Editing a nanobody against an archaeal thioredoxin-like protein

The target is a thioredoxin-like fold domain-containing protein from Archaea. Its binding site combines exposed loop backbone, hydrophobic side chains and charged residues on neighboring helices.

Target sequence: MKIEVLVIGCAKCKRLERNIEQALQELGMEEEIERIEDIEEIKKRGTMRVPILYINGEMKAVGMVPSVEDIKAMLTSASG

Starting nanobody (VHH) sequence: EVQLVESGGGLVKPGGSLRLSCAASGFTLDGSDSFWFRQAPGKEREFVSAIFDYGGTKYADSVKGRFTISRDNAKNSLYLQMNSLRAEDTAVYYCVTVAMGPYSSSEYWGQGTLVTVSS

Structure prediction before any mutation:
């Protein structure tokens, strides 16, 4: 499982990271979060609407912060 | 209607200074992430500077120490102070804001203002 976050240090970006960490902890999952923090790299992805969450290369959230429960559902679906 | 309107571009000699302004209407810059991007002739748009919702800033390595981004929430305006200008700073400069709505964010771009650094 590959978890990527596109983040630029904004408050929403930090909240997304915390929610993912909590979701992983609550599920007992030991996955690494890959952070893409370079603004030029983020722009190359086609938008500045951070934060952005990818799971296994699929865009799960753009410009919003899913709840811990929503992220748990995404992680559970990706594990099946 | 959301608008971002840049101003302050012009012709300046190398080593000179210029201050760009970006006036926002239709939304409040306070609480948004704002950016300056630039595009030189024949090149792709590139990141220049950011100011985040909480007030933190970021700069491209090529402008660090020479450019300063700021935001005046009372005037709903974004600024870029450009010092020690070089020929390679010649570009159209764009004001960009990612504004957070209740359910999602929106990305807005101004029309650009031309900065020419030439002898």
């Amino acid at each position: 499982m590959k978890i990527e976050v596109l983040v630029i240090g904004c408050a929403k970006c930090k909240r997304l990271e915390r929610n993912i960490e909590q979701a992983l902890q609550e599920l007992g999952m030991e996955e690494e979060i890959e952070r893409i923090e370079d603004i030029e790299e983020i722009k190359k992805r086609g938008t500045m609407r951070v934060p952005i969450l990818y799971i296994n290369g699929e865009m799960k959230a753009v410009g919003m912060v899913p709840s811990v429960e929503d992220i748990k559902a995404m992680l559970t679906s990706a594990s099946g | 209607e959301v608008q971002l309107v840049e101003s302050g571009g012009g012709l300046v000699k190398p080593g000179g200074s210029l201050r760009l302004s970006c006036a926002a209407s239709g939304f409040t810059l306070d609480g948004s992430d704002s950016f300056w991007f630039r595009q030189a002739p024949g090149k792709e748009r590139e990141f220049v500077s950011a100011i985040f919702d909480y007030g933190g800033t970021k700069y491209a390595d090529s402008v660090k120490g020479r450019f300063t981004i700021s935001r005046d929430n009372a005037k709903n305006s974004l600024y870029l102070q450009m010092n020690s200008l070089r020929a390679e700073d010649t570009a159209v400069y764009y004001c960009v804001t990612v504004a957070m709505g209740p359910y999602s964010s929106s990305e807005y771009w101004g029309q650009g203002t031309l900065v020419t650094v030439s002898s």

Numbering is sequential along each chain and follows no antibody scheme. The target's stretch from Ile8 to Lys12 faces mainly the binder's CDR1 and CDR2 loops. Target Ile39, Glu40 and Lys43 meet the framework, while target Met48, Arg49 and Gly63 lie against CDR3. All structures and binding changes here are computed predictions, not laboratory observations.

1. The starting design is the first running best. Its CDR2 residue Asp53 forms a salt bridge with target Lys12 and a hydrogen bond to the backbone of target Ala11. Should we worry about Asp53→Gly? Yes, binding is predicted to worsen. The model finds no reliable placement for this design, plausibly because glycine has no side chain to make either bond.

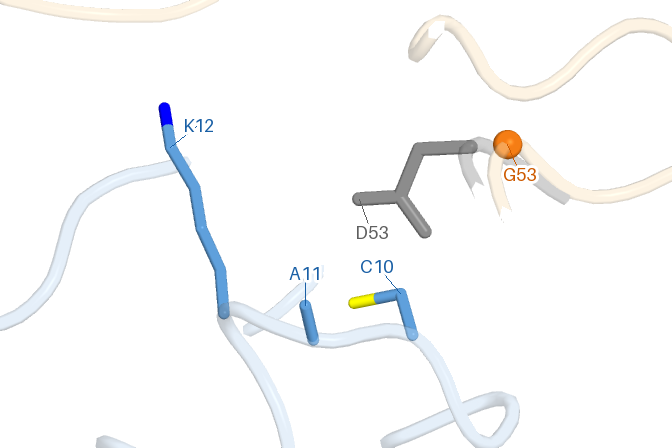
Asp53→Gly, with the old side chain in gray, the new residue in orange and target Cys10, Ala11 and Lys12 in blue. Dashes in these pictures mark polar contacts in a single prediction; the description keeps to bonds found in a majority of the models.

2. Next door, binder Tyr54 hydrogen-bonds to the backbone of target Gly9. Does Tyr54→Asn make a stronger or weaker binder than the running best? A stronger one, the model predicts, and the edit is kept. Asparagine preserves that bond, while binder Phe52 gains contact with target Gly9 and binder Asp53 reaches target Cys10 and the Lys12 backbone. The smaller side chain may let the loop settle closer.

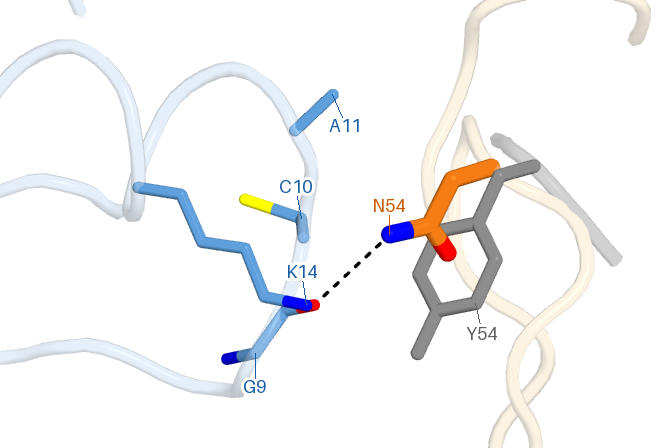
Tyr54→Asn beside target Gly9, Cys10, Ala11 and Lys14.

3. With binder Asn54 now holding the target's Gly9 backbone, is Asn54→Trp positive, negative or null for predicted affinity? Negative, most likely. Tryptophan keeps the bond and rests against target Cys10, but binder Asp53 loses its new contacts and binder Asp33 leaves target Ile8. Bulk here seems to hold the neighbors away.

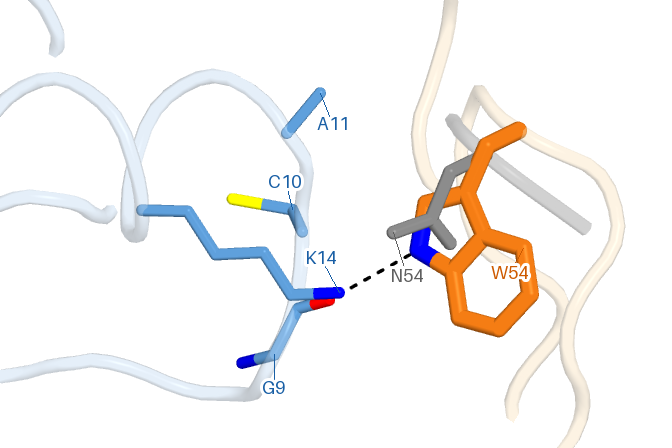
Asn54→Trp beside target Gly9, Cys10, Ala11 and Lys14.

4. Phe52, in CDR2, lies across target Ile8, Gly9 and Cys10. Could Phe52→Lys damage binding? Yes, predicted binding is far worse. No convincing complex emerges, perhaps because lysine puts a charge against a largely nonpolar patch.

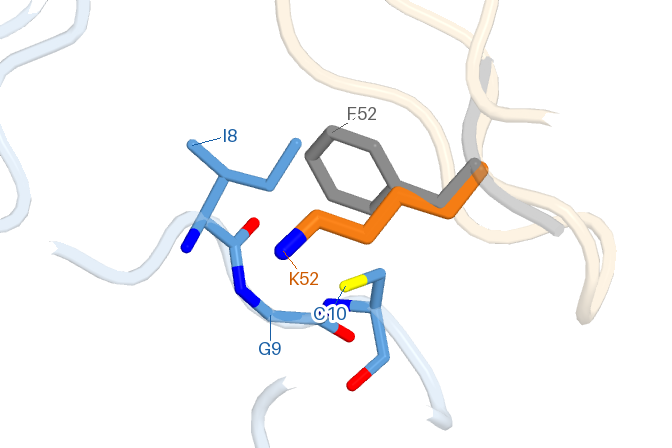
Phe52→Lys, laid onto the earlier design's pose, with target Ile8, Gly9 and Cys10.

5. In CDR3, Met100 touches target Lys12 and Gly63. Is the Met100→Tyr design stronger or weaker than the running best? Neither: it is predicted to bind about equally, so methionine stays. Tyrosine keeps both contacts and hydrogen-bonds to the target's Val50 backbone, and the backbone of binder Gly31 bonds to target Lys12. Losses may cancel these gains: binder Asp33 gives up its salt bridge to that lysine, and binder Ser104 and Ser105 lose hydrogen bonds to target Arg49 and Gly63, respectively.

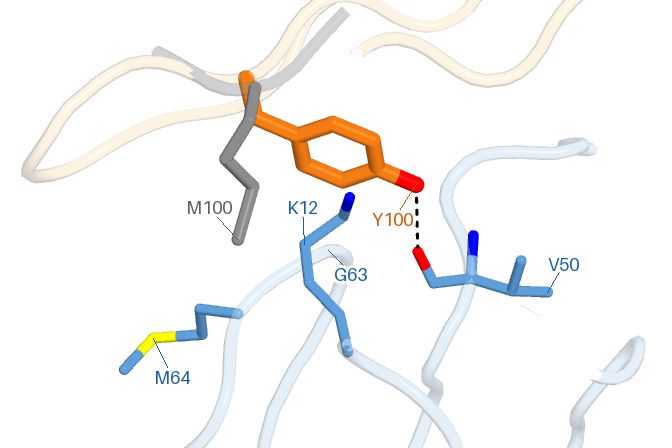
Met100→Tyr among target Lys12, Val50, Gly63 and Met64.

6. Binder Asp53 now touches target Cys10 and Ala11, bonds to the Ala11 and Lys12 backbone, and pairs with the lysine's charge. How does Asp53→Leu rate for affinity? Strongly negative, by prediction. The design has no dependable bound position. Leucine is close to aspartate in size, which suggests that the missing charge and hydrogen bonds are what matter.

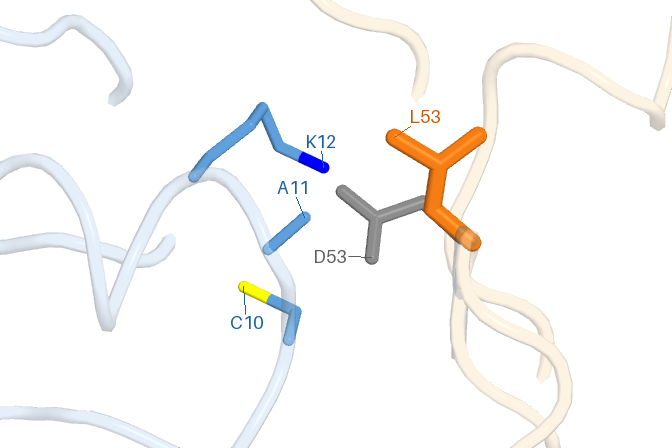
Asp53→Leu, laid onto the earlier design's pose, with target Cys10, Ala11 and Lys12.

7. Lys58, in CDR2, leans on target Ile39 and hydrogen-bonds to the backbone of target Glu37. Is Lys58→Leu cause for concern? Yes, binding is expected to weaken. Leucine still reaches Ile39 but cannot make the bond. Binder Asp33, Phe47 and Ser104 also lose contacts, so the cost may extend beyond that one bond.

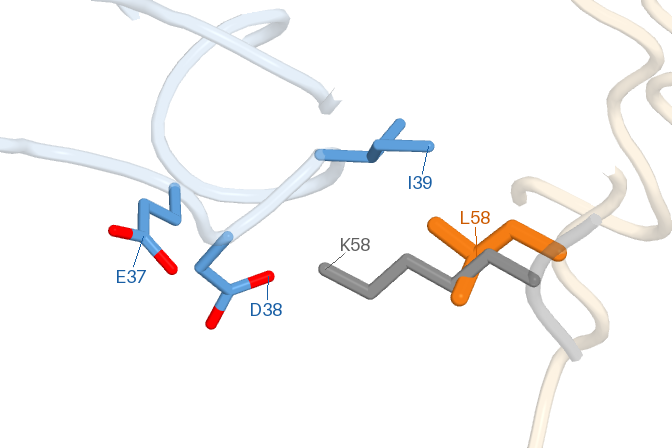
Lys58→Leu near target Glu37, Asp38 and Ile39.

8. Ala50, in CDR2, only grazes target Ile39. Does Ala50→Ile strengthen or weaken the design? It greatly weakens predicted binding. Isoleucine merely brushes target Ile8 and Ile39, while binder Phe35 comes off Ile8, binder Phe47 loses packing against target Glu40, and binder Asp53 loses its bond to the target's Lys12 backbone. The larger side chain probably crowds its neighbors.

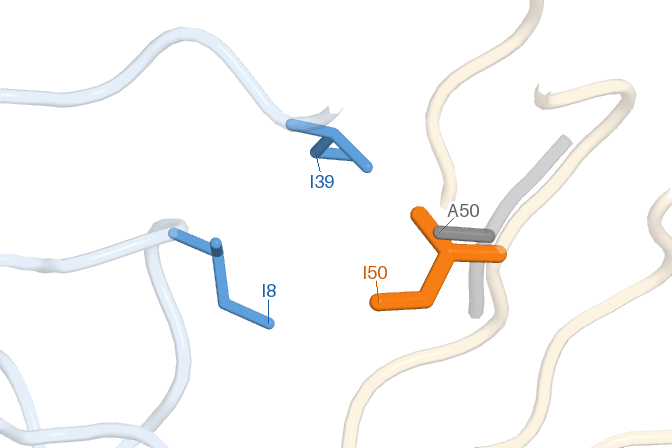
Ala50→Ile near target Ile8 and Ile39.

9. Binder Phe52 still covers target Ile8, Gly9 and Cys10. Is Phe52→His positive, negative or null? Negative for computed affinity. Histidine touches Ile8 and Cys10 and bonds to the Ile8 backbone, but the Gly9 contact goes, as does the bond from binder Lys58 to target Glu37. A polar ring seems a poorer match for this patch, even with a new hydrogen bond.

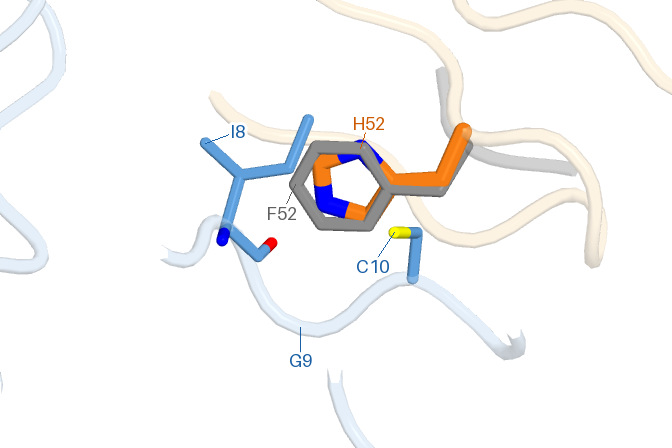
Phe52→His against target Ile8, Gly9 and Cys10.

10. Binder Ala50 makes only glancing contact with target Ile39. Should Ala50→Tyr worry us? Yes, modelled binding falls sharply. The complex cannot be placed with confidence, and a likely explanation is that the ring has no room.

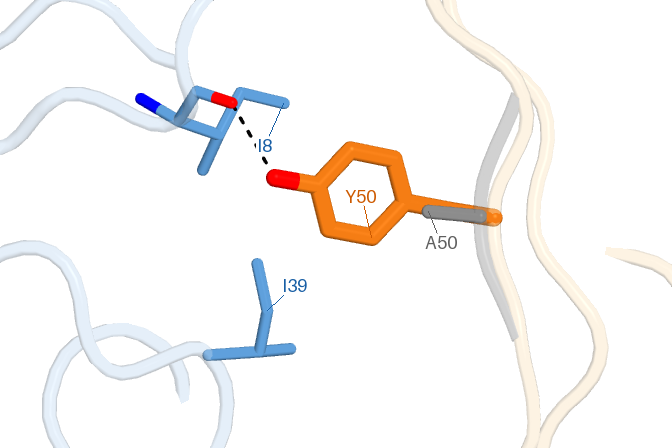
Ala50→Tyr near target Ile8 and Ile39.

11. Asp33, in CDR1, sits against target Ile8 and Cys10 and forms a salt bridge with target Lys12. Which describes the Asp33→Asn design, stronger or weaker? Stronger, as predicted by the model, and it becomes the running best. Asparagine only skims target Ile8, Cys10 and Val50, and binder Ser104, Ser105 and Glu107 each lose a contact. The contacts do not explain the gain, though a neutral amide may be cheaper to bury than a carboxylate.

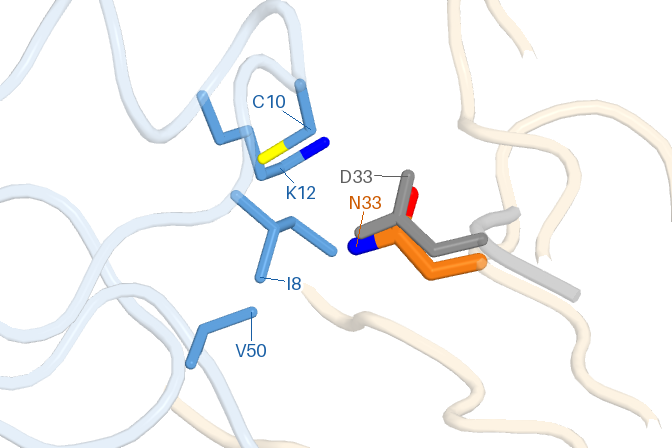
Asp33→Asn among target Ile8, Cys10, Lys12 and Val50.

12. Binder Phe52 continues to span target Ile8, Gly9 and Cys10. How should we rate Phe52→Leu? Positive for predicted affinity, and the edit is carried forward. Leucine keeps all three contacts, while binder Lys58 trades its bond to target Glu37 for packing against target Ile8. The patch apparently prefers a hydrophobic partner but does not need an aromatic one.

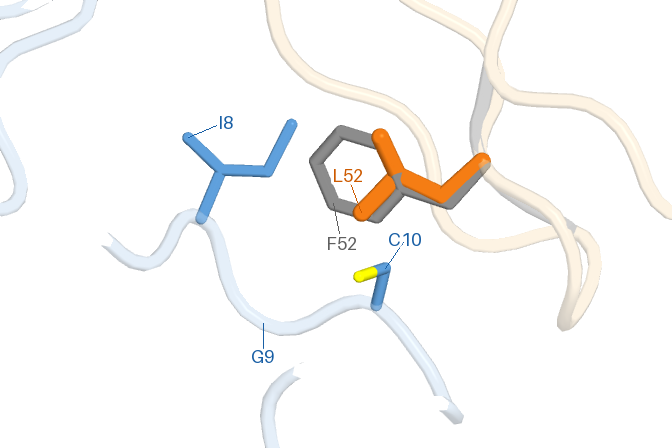
Phe52→Leu against target Ile8, Gly9 and Cys10.

13. Binder Asn54 bonds to the target's Gly9 backbone and touches its Cys10. Might Asn54→Asp wreck binding? No, it seems to leave predicted binding alone, and asparagine stays. Aspartate loses the bond and sits loosely by target Gly9, Ala11 and Lys14, and the backbone of binder Arg45 loses a bond to target Lys43. Compactness may matter more here than the Gly9 bond.

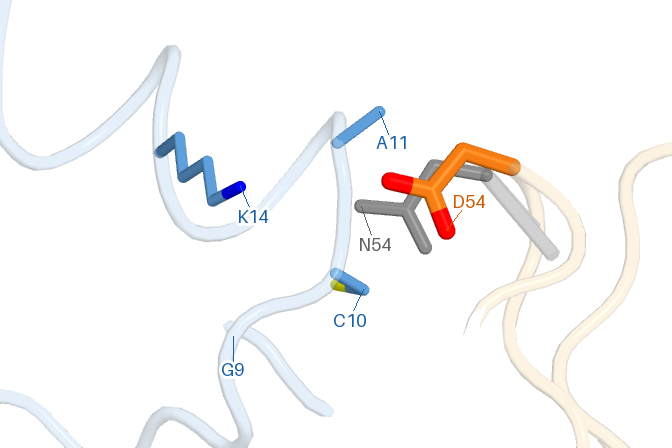
Asn54→Asp beside target Gly9, Cys10, Ala11 and Lys14.

14. Binder Met100 still rests on target Lys12 and Gly63. On the current running best, does Met100→Tyr give a stronger or weaker binder? A stronger one in the model, so tyrosine is kept. It again retains both contacts and bonds to the target's Val50 backbone, and binder Gly31 again bonds to target Lys12, although binder Glu46 now sits near the like-charged target Glu40. Unlike in design 5, there is no binder Asp33 salt bridge to lose. That could explain the difference, but binder position 52 has changed too.

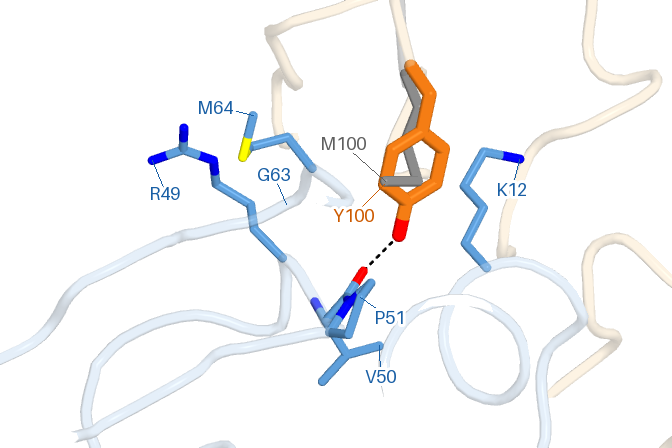
Met100→Tyr among target Lys12, Arg49, Val50 and Gly63.

15. Val98, in CDR3, nestles against target Met48 and Arg49. Is Val98→Tyr positive, negative or null? Heavily negative for expected affinity. Tyrosine touches the same pair, but framework Phe37 and Phe47 lose their packing against target Met48 and Glu40, respectively. The ring may wedge the framework away.

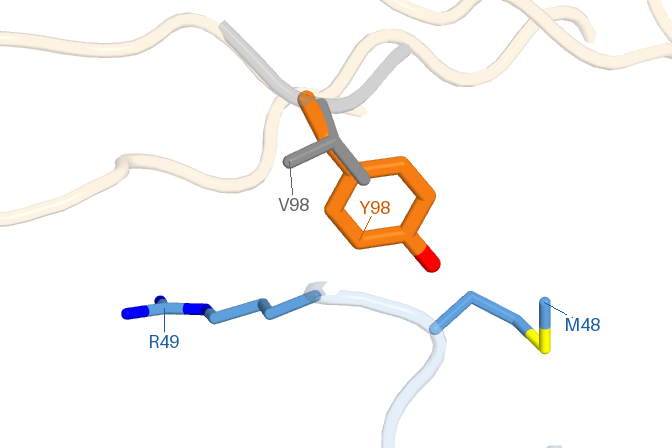
Val98→Tyr against target Met48 and Arg49.

16. Ala99, also in CDR3, has no lasting contact with the target. Is Ala99→Val a risk? No, predicted binding is about the same, and the running best stands. Valine makes no consistent contact either, which probably explains the indifference.

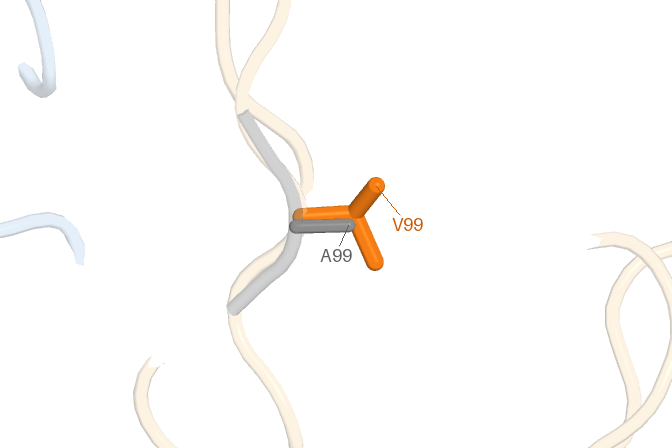
Ala99→Val, with no target residue close enough to draw.

17. Binder Tyr100 lies against target Lys12 and Gly63 and bonds to the target's Val50 backbone. Is the Tyr100→Arg design stronger or weaker? Far weaker, according to the prediction. Arginine finds no stable contact, and target Lys12 loses both its bond to binder Gly31 and its salt bridge with binder Asp53. A positive charge is plausibly repelled by target Lys12 and Arg49.

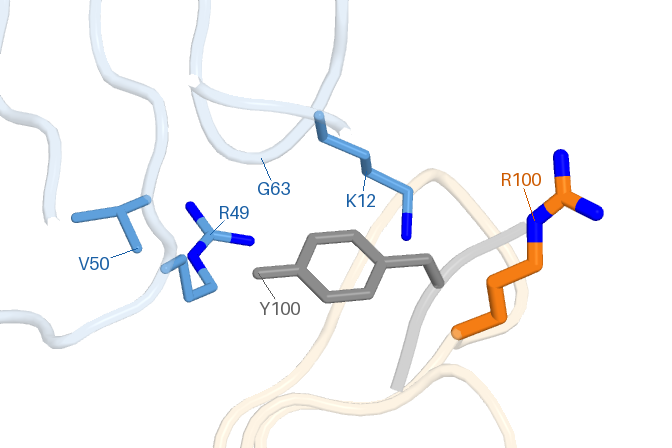
Tyr100→Arg among target Lys12, Arg49, Val50 and Gly63.

18. Pro102, in CDR3, makes no persistent target contact. How does Pro102→Ala rate? Most likely null for predicted affinity, so proline stays. Alanine does not engage the target either, and the loop seems not to depend on proline's rigidity.

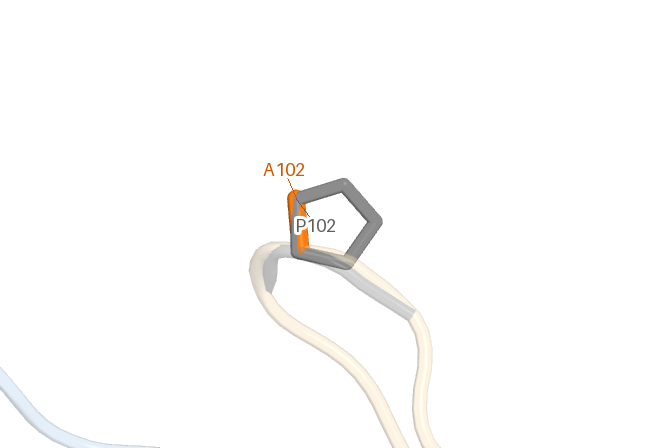
Pro102→Ala, with no target residue close enough to draw.

19. Binder Asp53 holds target Cys10, Ala11 and Lys12 through packing, backbone hydrogen bonds and its salt bridge. Should we be wary of Asp53→Trp? Yes, binding is predicted to be much worse. Tryptophan keeps the packing but none of the polar bonds, and binder Gly31, Leu52 and Asn54 each lose a contact. Packing alone apparently cannot replace the carboxylate.

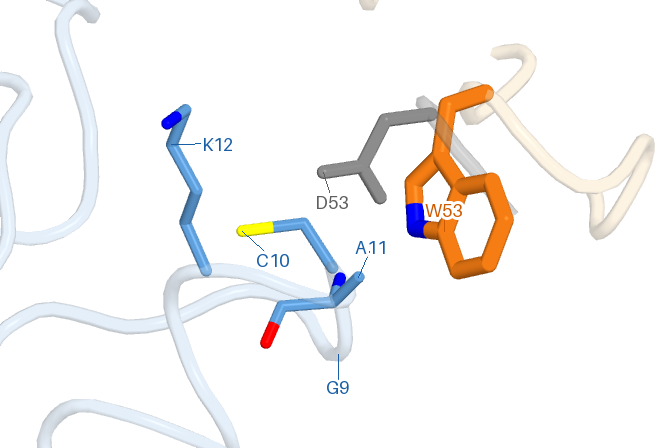
Asp53→Trp beside target Gly9, Cys10, Ala11 and Lys12.

The best of the series is design 14, which carries Asp33→Asn + Phe52→Leu + Tyr54→Asn + Met100→Tyr. It is predicted to bind far better than the start, and its interface is modelled with confidence.

Final sequence: EVQLVESGGGLVKPGGSLRLSCAASGFTLDGSNSFWFRQAPGKEREFVSAILDNGGTKYADSVKGRFTISRDNAKNSLYLQMNSLRAEDTAVYYCVTVAYGPYSSSEYWGQGTLVTVSS

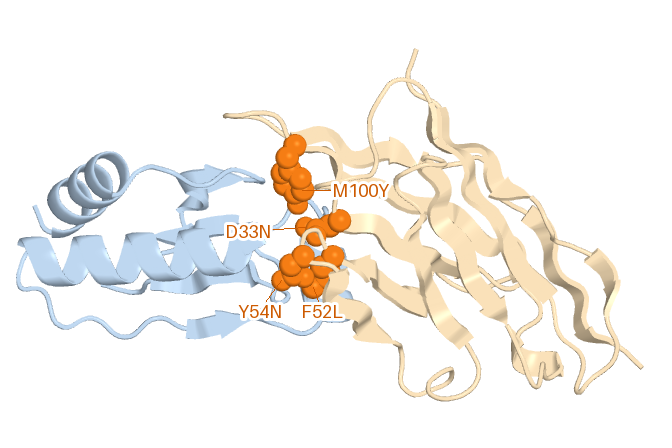
The whole final complex, with the target in pale blue, the binder in pale orange and side chains that differ from the start as orange spheres.

What does this target want from a binder? Along its Ile8 to Lys12 stretch, the predictions favor a CDR2 with a hydrophobic residue at 52, preferably leucine, aspartate at 53 to engage both the backbone and the lysine, and a compact asparagine or aspartate at 54. They prefer neutral asparagine to aspartate at binder position 33, and lysine to leucine at 58. With binder Asn33 and Leu52 in place, they favor tyrosine at 100, which can pack while reaching the target's Val50 backbone.

The rest of the modelled interface includes binder Phe35, Phe37, Phe47 and Val98, which cover target Ile8, Ile39 and Met48, and binder Ser105 and Glu107, which hydrogen-bond along target Thr47 to Arg49. Of these, only Val98 is varied, so the case for the others rests on contacts alone.

The predictions argue against bulky side chains at binder positions 50, 54 and 98, polar or charged ones at 52, arginine at 100 and giving up Asp53. Modest edits at 99 and 102, which lack steady contact with the target, make little predicted difference.